Tuning a minibinder against a CBS domain-containing protein

The target is a CBS domain-containing protein from a Planctomycetota bacterium.

Target sequence: MKVHDLLSDLPVTRLAPDDTALAAALQMAESHVGSVLVCDPAGKIRGIFTERDLMVRVIAEEREPRAVRLEEVMTKDVFVTTPDKSVTELRQEMQGRHIRHVPVVSDGEVLAVLSVRDLIRADLREKRRDVQALTDYIRGDSTPPPPD

Starting binder sequence: MESEEEREEREDRVIYRLAPRAAQDLLDDLEEELEENGSYYASYAALEELRSALSRYEKSPSSGRGGLRAFLKPLRKFLKLV

A model of the two together, with the target as the first chain:
């Protein structure tokens, strides 16, 4: 399974370095994502800010989310992946780096941000499909081909 | 129109909804790091206290910012130890 097999229609959530941690929290909640990318006006990735960063770097430090700028609290060295990467290899790299979110980049464009949970869900769906296909073959529950 | 106080309360509720999920993920990651890097028994005991505090917060989220701080204060102290 390759990363490009997991890409979806979900929007890539982007904010600017001078946006607030509150803006990131609101965006993560609205878009149902665990992270936002922090990009400059040209679209270059400057950092990533996650729900964990909100907890550890803002709330646990008793900083006001309405006043903290993302450039102050974001992770600047963003690990990225590509659409042709193996999902198994990507999971291993994310585990070794202790990260839970990774942007997928192709030709200078961000296609998606994947989470460890996205990778686990995709692996489970693939295994369920494999088991179902074997079950159907054993039972003879094949769908006939459409008529010509 | 939404008042400033109503807006701030709504914004705080967003943070409170994010906190349990993010906190659980963080605690799972810290436990894995302790297992991989070796750790003292006191570190595991502190991790268990944090999990108990998170469980209490999840059961009573209506305490708002004060309830979240009851979990986050021990978390801050734990992070300074490791």
């Amino acid at each position: 399974m390759k990363v490009h097999d997991l890409l979806s229609d979900l929007p890539v959530t982007r904010l600017a370095p001078d946006d607030t941690a509150l803006a990131a929290a609101l965006q993560m909640a609205e878009s149902h994502v665990g992270s936002v990318l922090v990009c400059d006006p040209a679209g270059k990735i400057r950092g990533i800010f996650t729900e964990r960063d909100l907890m550890v770097r803002v709330i646990a430090e008793e900083r006001e989310p309405r006043a903290v700028r993302l450039e102050e609290v974001m992770t600047k060295d963003v690990f990225v992946t590509t659409p042709d990467k193996s999902v198994t290899e990507l999971r291993q790299e994310m585990q070794g780096r202790h990260i839970r979110h990774v942007p997928v980049v192709s030709d200078g464009e961000v296609l998606a941000v994947l989470s460890v949970r996205d990778l686990i869900r995709a692996d489970l769906r693939e295994k369920r499909r494999d088991v179902q296909a074997l079950t159907d073959y054993i039972r003879g529950d094949s769908t006939p081909p459409p008529p010509d | 129109m939404e008042s400033e106080e109503e807006r701030e309360e709504r914004e705080d509720r967003v943070i409170y909804r994010l906190a349990p999920r993010a906190a659980q993920d963080l605690l799972d990651d810290l436990e894995e790091e302790l297992e991989e890097n070796g750790s003292y028994y006191a570190s595991y005991a502190a991790l268990e206290e944090l999990r108990s505090a998170l469980s209490r917060y999840e059961k009573s989220p209506s305490s708002g910012r004060g309830g979240l701080r009851a979990f986050l204060k021990p978390l801050r102290k734990f992070l300074k130890l490791v």

Every structure and every change in binding described here comes from computation, not from measurement.

What happens with valine in place of Glu58 and glutamate in place of Arg69, two binder residues with no steady hold on the target?

Result: The variant is predicted to be neutral, and the starting design remains the parent. Neither new side chain makes a lasting contact, which probably explains why so little changes.

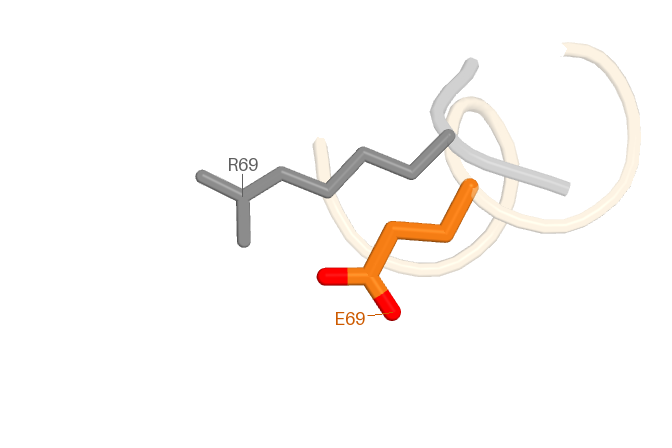
Glutamate in place of Arg69, with the old side chain gray and the new one orange; target residues, blue in these close-ups, are too distant to appear here. The close-ups each come from a single predicted structure, whose polar contacts are dashed; only those that persist from model to model count as bonds in the text.

Now consider valine in place of Ala19 and lysine in place of Arg76. Ala19, in the binder's first helix, rests on target Met55. Arg76, in the third helix, lies against target Ala60 and hydrogen-bonds to its backbone. How does this variant fare?

Result: It outperforms the parent in silico by a wide margin and replaces it. Val19 still meets Met55, and Lys76 touches Ala60 without the hydrogen bond. Valine may fill the nonpolar space beside Met55 better, but either mutation could be responsible.

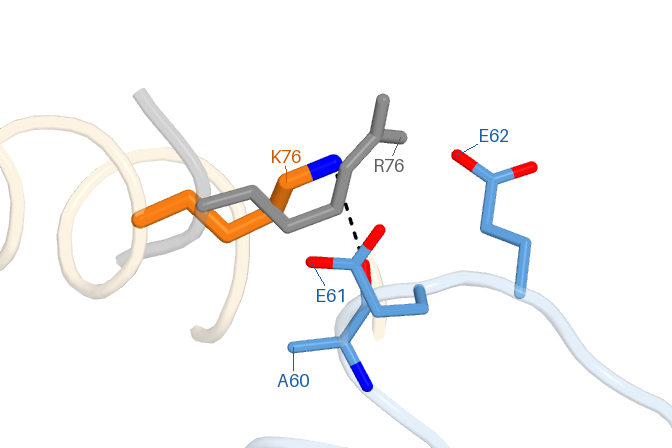
Lysine in place of Arg76, near target Ala60, Glu61 and Glu62.

Binder Glu11 lies on target Leu22 and Leu26 and forms a salt bridge with Arg66, while binder Ala22 sits against target Glu51 and Met55. What of aspartate in place of Glu11 and lysine in place of Ala22?

Result: The pair is predicted to be strongly deleterious and is dropped. No reliable binding arrangement emerges, so there are no new contacts to read. Aspartate may be too short, or lysine too large for its space.

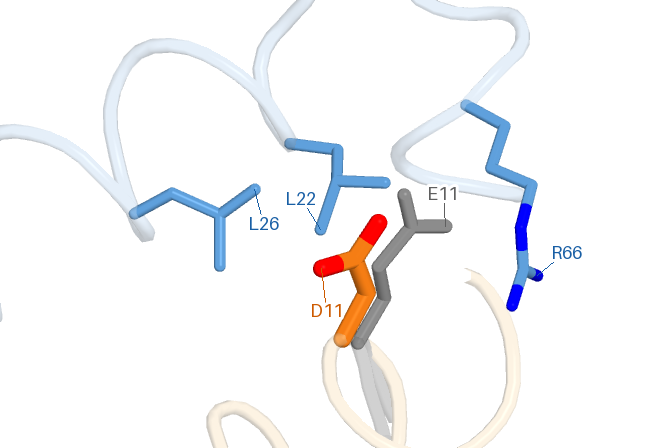
Aspartate in place of Glu11, with target Leu22, Leu26 and Arg66.

What about arginine in place of Glu8 and glutamine in place of Arg69? Binder Glu8 leans on target Arg66 and shares a backbone hydrogen bond with it, and binder Arg69 now touches target Glu62.

Result: This variant is expected to be a stronger binder and becomes the parent. Arg8 keeps both interactions with Arg66 despite their like charges, and Gln69 hydrogen-bonds to the backbone of target Ile59. That bond may help, as may a positive charge near target Glu64, but the contributions cannot be separated.

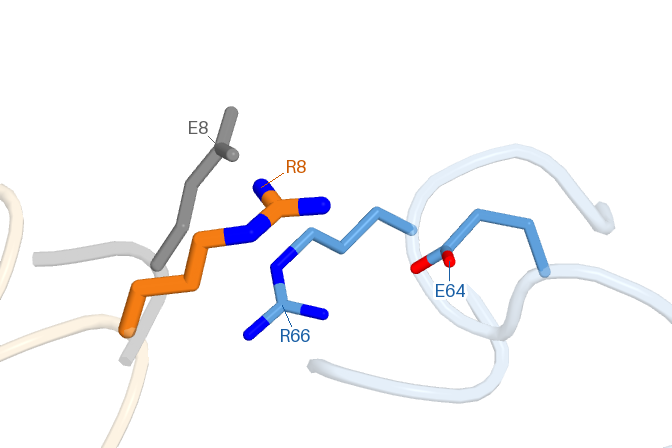
Arginine in place of Glu8, beside target Glu64 and Arg66.

Binder Leu26 packs against target Arg52 and Met55, whereas binder Glu33 only grazes target His98. What follows from alanine in place of Leu26 and arginine in place of Glu33?

Result: The mutations are predicted to destabilize the complex, so the parent stays. Ala26 hardly reaches its old partners, and Arg33 finds no stable one. Binder Ala23 and Leu72 also slip off Met55, making lost nonpolar packing a plausible cause.

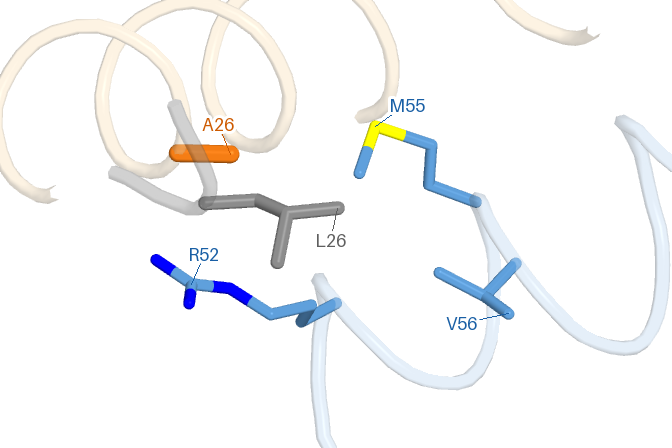
Alanine in place of Leu26, facing target Arg52, Met55 and Val56.

Suppose the binder has glutamine in place of Asp12, which forms a salt bridge with target Arg66, and tryptophan in place of Ala23, which touches target Met55. What is the effect?

Result: The variant underperforms badly in silico and is discarded. Gln12 makes no steady contact, and binder Arg8 loses its backbone hydrogen bond. Trp23 touches Met55, but binder Leu72 no longer does. The missing charge and crowding by the large ring could both contribute.

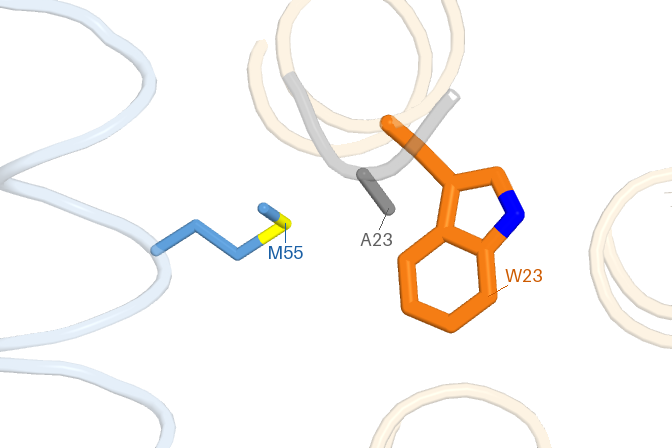
Tryptophan in place of Ala23, next to target Met55.

How do isoleucine in place of Glu11 and tryptophan in place of Leu26 compare with the parent? There, binder Glu11 spans target Leu22, Leu26 and Arg66, and binder Leu26 covers target Arg52 and Met55.

Result: A much weaker binder is expected, and neither mutation is kept. Trp26 extends its packing to target Val56, but Ile11 holds only target Leu22. Binder Arg8 and Asp12 also let go of Arg66, which suggests that Glu11 helps organize that end of the interface.

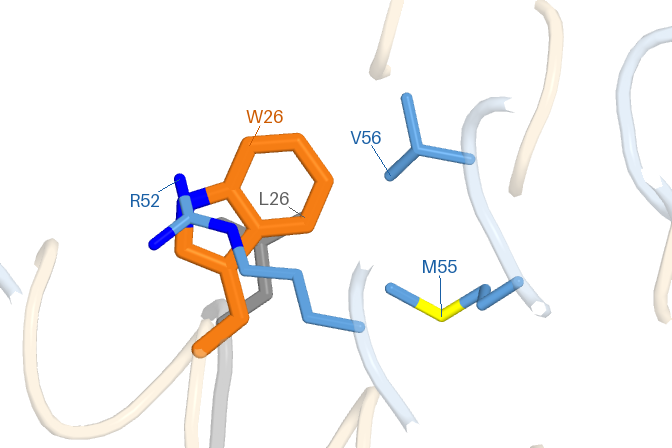
Tryptophan in place of Leu26, with target Arg52, Met55 and Val56.

And alanine in place of Glu11, with tyrosine in place of Arg21? The binder's glutamate has the partners just described, while its arginine merely brushes target Glu51.

Result: The combination is predicted to be deleterious, leaving the parent unchanged. Ala11 touches only target Leu22, and Tyr21 has no lasting contact. Again Asp12 loses its salt bridge and Arg8 its hydrogen bond to target Arg66, consistent with a need for glutamate at position 11.

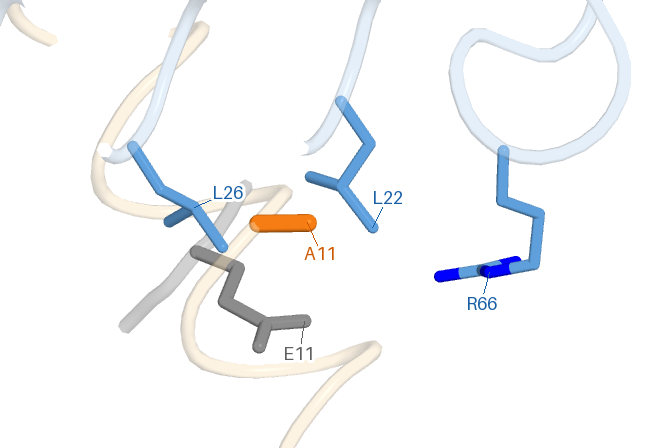
Alanine in place of Glu11, near target Leu22, Leu26 and Arg66.

Binder Asp12 pairs with target Arg66, and binder Leu75 rests on target Met55. What comes of isoleucine in place of Asp12 and arginine in place of Leu75?

Result: This variant underperforms in silico and is set aside. Neither new residue engages the target steadily, and Arg8 again loses its backbone hydrogen bond. Each probably mismatches its site: isoleucine cannot pair with a positive charge, and arginine is ill suited to a nonpolar surface.

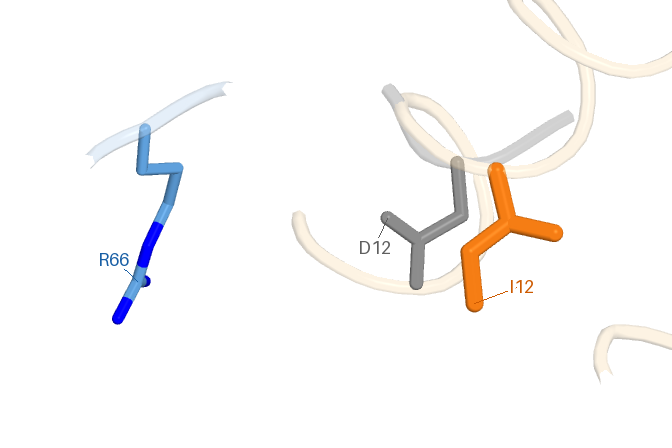
Isoleucine in place of Asp12, beside target Arg66.

What about lysine in place of Arg8 and alanine in place of Glu48? Binder Arg8 packs and hydrogen-bonds with target Arg66, while Glu48, in the second helix, has no steady target partner.

Result: Predicted binding is essentially unchanged, and the parent is retained. Lys8 preserves the packing and the backbone bond, and Ala48 stays out of contact. Either long, positive side chain seems to serve at position 8.

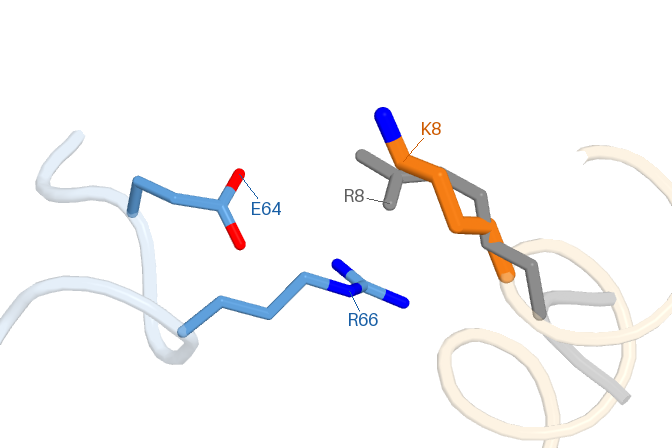
Lysine in place of Arg8, with target Glu64 and Arg66.

Binder Leu72 lies across target Met55, Ile59 and Ala60. What does alanine in place of Leu72 do by itself?

Result: The mutation is predicted to destabilize the complex, and the parent stands. Ala72 still touches Ile59 and Ala60 but falls short of Met55. In this parent, leucine's extra reach probably helps cover the nonpolar patch.

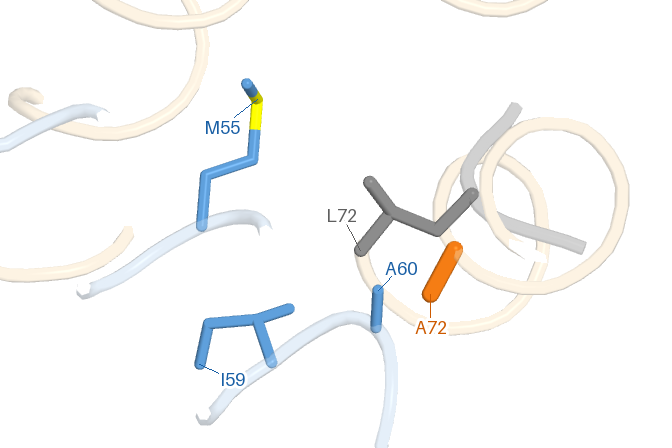
Alanine in place of Leu72, against target Met55, Ile59 and Ala60.

What if alanine in place of Leu72 comes with valine in place of Pro20? The leucine covers that same patch, and the proline, in the binder's first helix, has no steady target contact.

Result: The pair is predicted to be beneficial, and both mutations enter the new parent. Since Ala72 alone is unfavorable, the difference lies with Val20, although it makes no steady contact itself. Ala72 now meets target Glu62, binder Ile15 and Val19 reach target Leu54, and binder Arg8 forms a salt bridge with target Glu64. Proline disrupts a helix's hydrogen bonding, so removing it may let the binder settle differently.

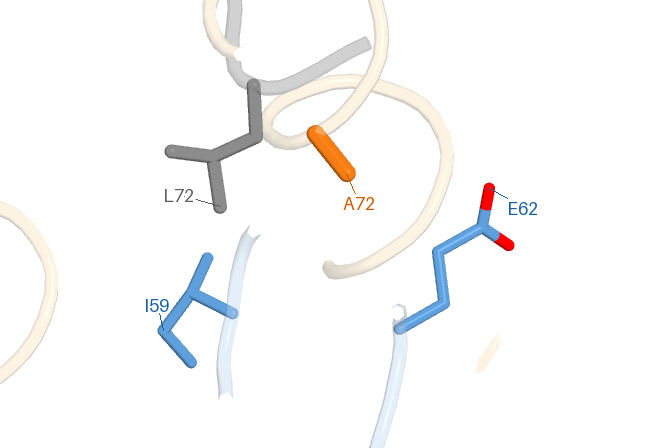
Alanine in place of Leu72, with the old binder laid onto the new pose, near target Ile59 and Glu62.

Binder Asp29 forms salt bridges with target Arg52 and Arg100, and binder Leu75 now covers target Met55, Ile59 and Ala60. How do glutamate in place of Asp29 and phenylalanine in place of Leu75 fare?

Result: The variant is expected to be a weaker binder and is not kept. Glu29 maintains the salt bridges, but Phe75 touches only Met55. The rigid ring may fit this patch less well than leucine, though an effect of Glu29 cannot be excluded.

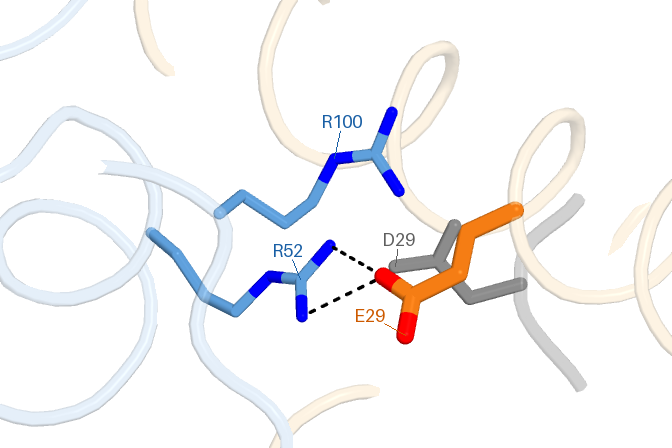
Glutamate in place of Asp29, with target Arg52 and Arg100.

Binder Ala22 sits against target Glu51 and Met55. What is the effect of serine in place of Ala22?

Result: Serine underperforms in silico, so alanine stays. Ser22 keeps those contacts and adds a hydrogen bond to the backbone of target Arg52, yet binder Val19, Leu68 and Phe71 each lose packing. The bond may not repay the cost of burying a hydroxyl group, and serine also favors a helix less than alanine does.

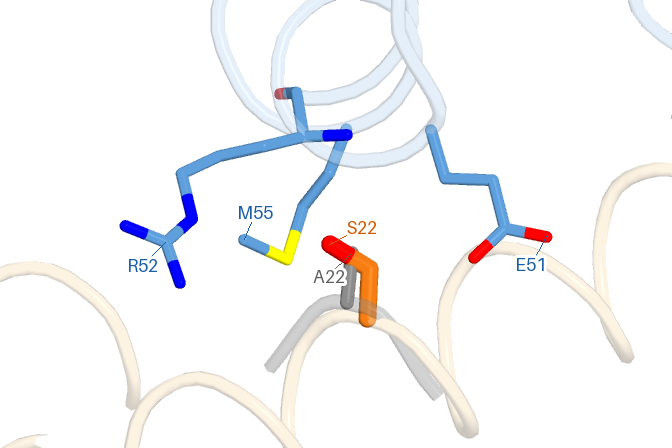
Serine in place of Ala22, among target Glu51, Arg52 and Met55.

In the current parent, binder Lys76 forms a salt bridge with target Glu62. What happens with tyrosine in place of Lys76?

Result: This change is predicted to be deleterious and is dropped. Tyr76 finds no steady partner, and binder Leu68 and Phe71 come away from target Ile59. The first helix gains some polar contacts, but these apparently do not offset the loss of the salt bridge and the third helix's packing.

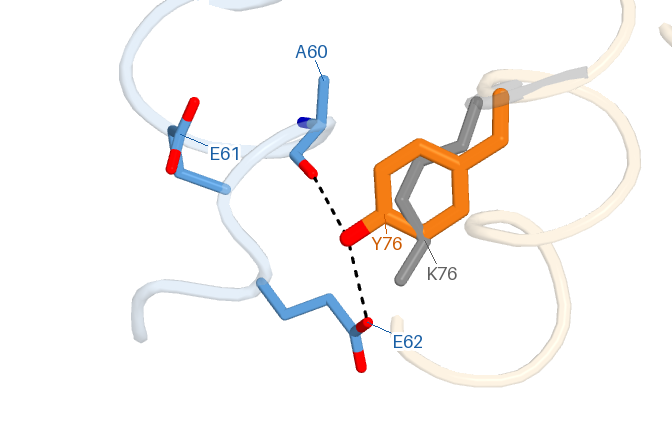
Tyrosine in place of Lys76, near target Ala60, Glu61 and Glu62.

Binder Gln69 now makes only glancing contact with target Glu62. What about glutamate in place of Gln69?

Result: The mutation is predicted to stabilize the complex and is carried forward. Glu69 lies near the like charge of Glu62, so its own contacts do not explain the gain. Farther off, binder Asp25 gains a salt bridge with target Arg100. Glutamate here was part of a neutral pair in the starting design, so its value may depend on the surrounding sequence.

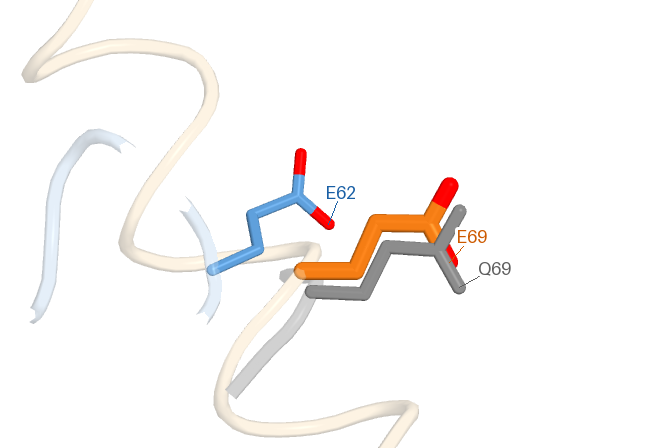
Glutamate in place of Gln69, beside target Glu62.

That variant is the best overall. It has a confidently modelled interface and is expected to be a far stronger binder than the start, from which it differs by Arg8, Val19, Val20, Glu69, Ala72 and Lys76.

Final binder sequence: MESEEERREREDRVIYRLVVRAAQDLLDDLEEELEENGSYYASYAALEELRSALSRYEKSPSSGRGGLEAFAKPLKKFLKLV

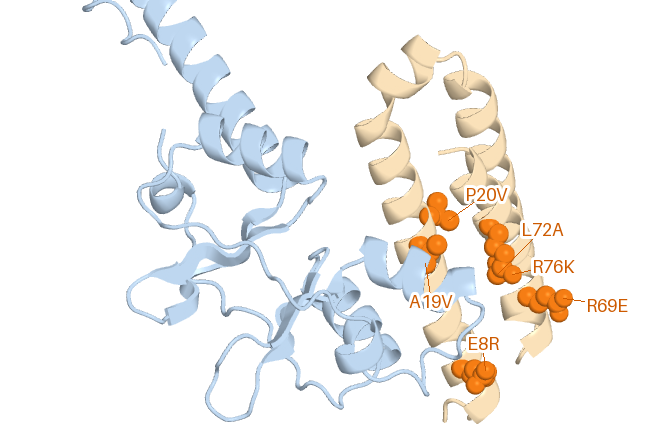
The whole final complex, with the target pale blue, the binder pale orange and the side chains that differ from the start as orange spheres.

What, then, does this target want from a binder? The predictions favor modestly sized nonpolar side chains over the target's Leu22, Leu26, Leu54, Met55, Ile59 and Ala60. In the binder, Val14, Ile15, Leu18, Val19 and a small Ala22 supply these from the first helix, and Leu68, Phe71, Leu75 and Leu79 from the third, while Leu26 rests on target Arg52.

Around this core, the predictions favor mostly complementary charges: binder Glu11 and Asp12 for target Arg66, Asp25 and Asp29 for the cluster of target Arg52, Arg100 and Arg117, Arg8 for target Glu64, and Lys76 for target Glu62. Glu69 is favored despite its acidic neighbor, and valine is preferred to proline at position 20, at least alongside Ala72.

The predictions argue against serine at binder position 22, tyrosine at 76, and shrinking Leu72 while Pro20 remains. Less certainly, because these mutations came in pairs, they also argue against replacing Glu11, Asp12, Leu26 or Leu75, and against bulky side chains at 22 and 23.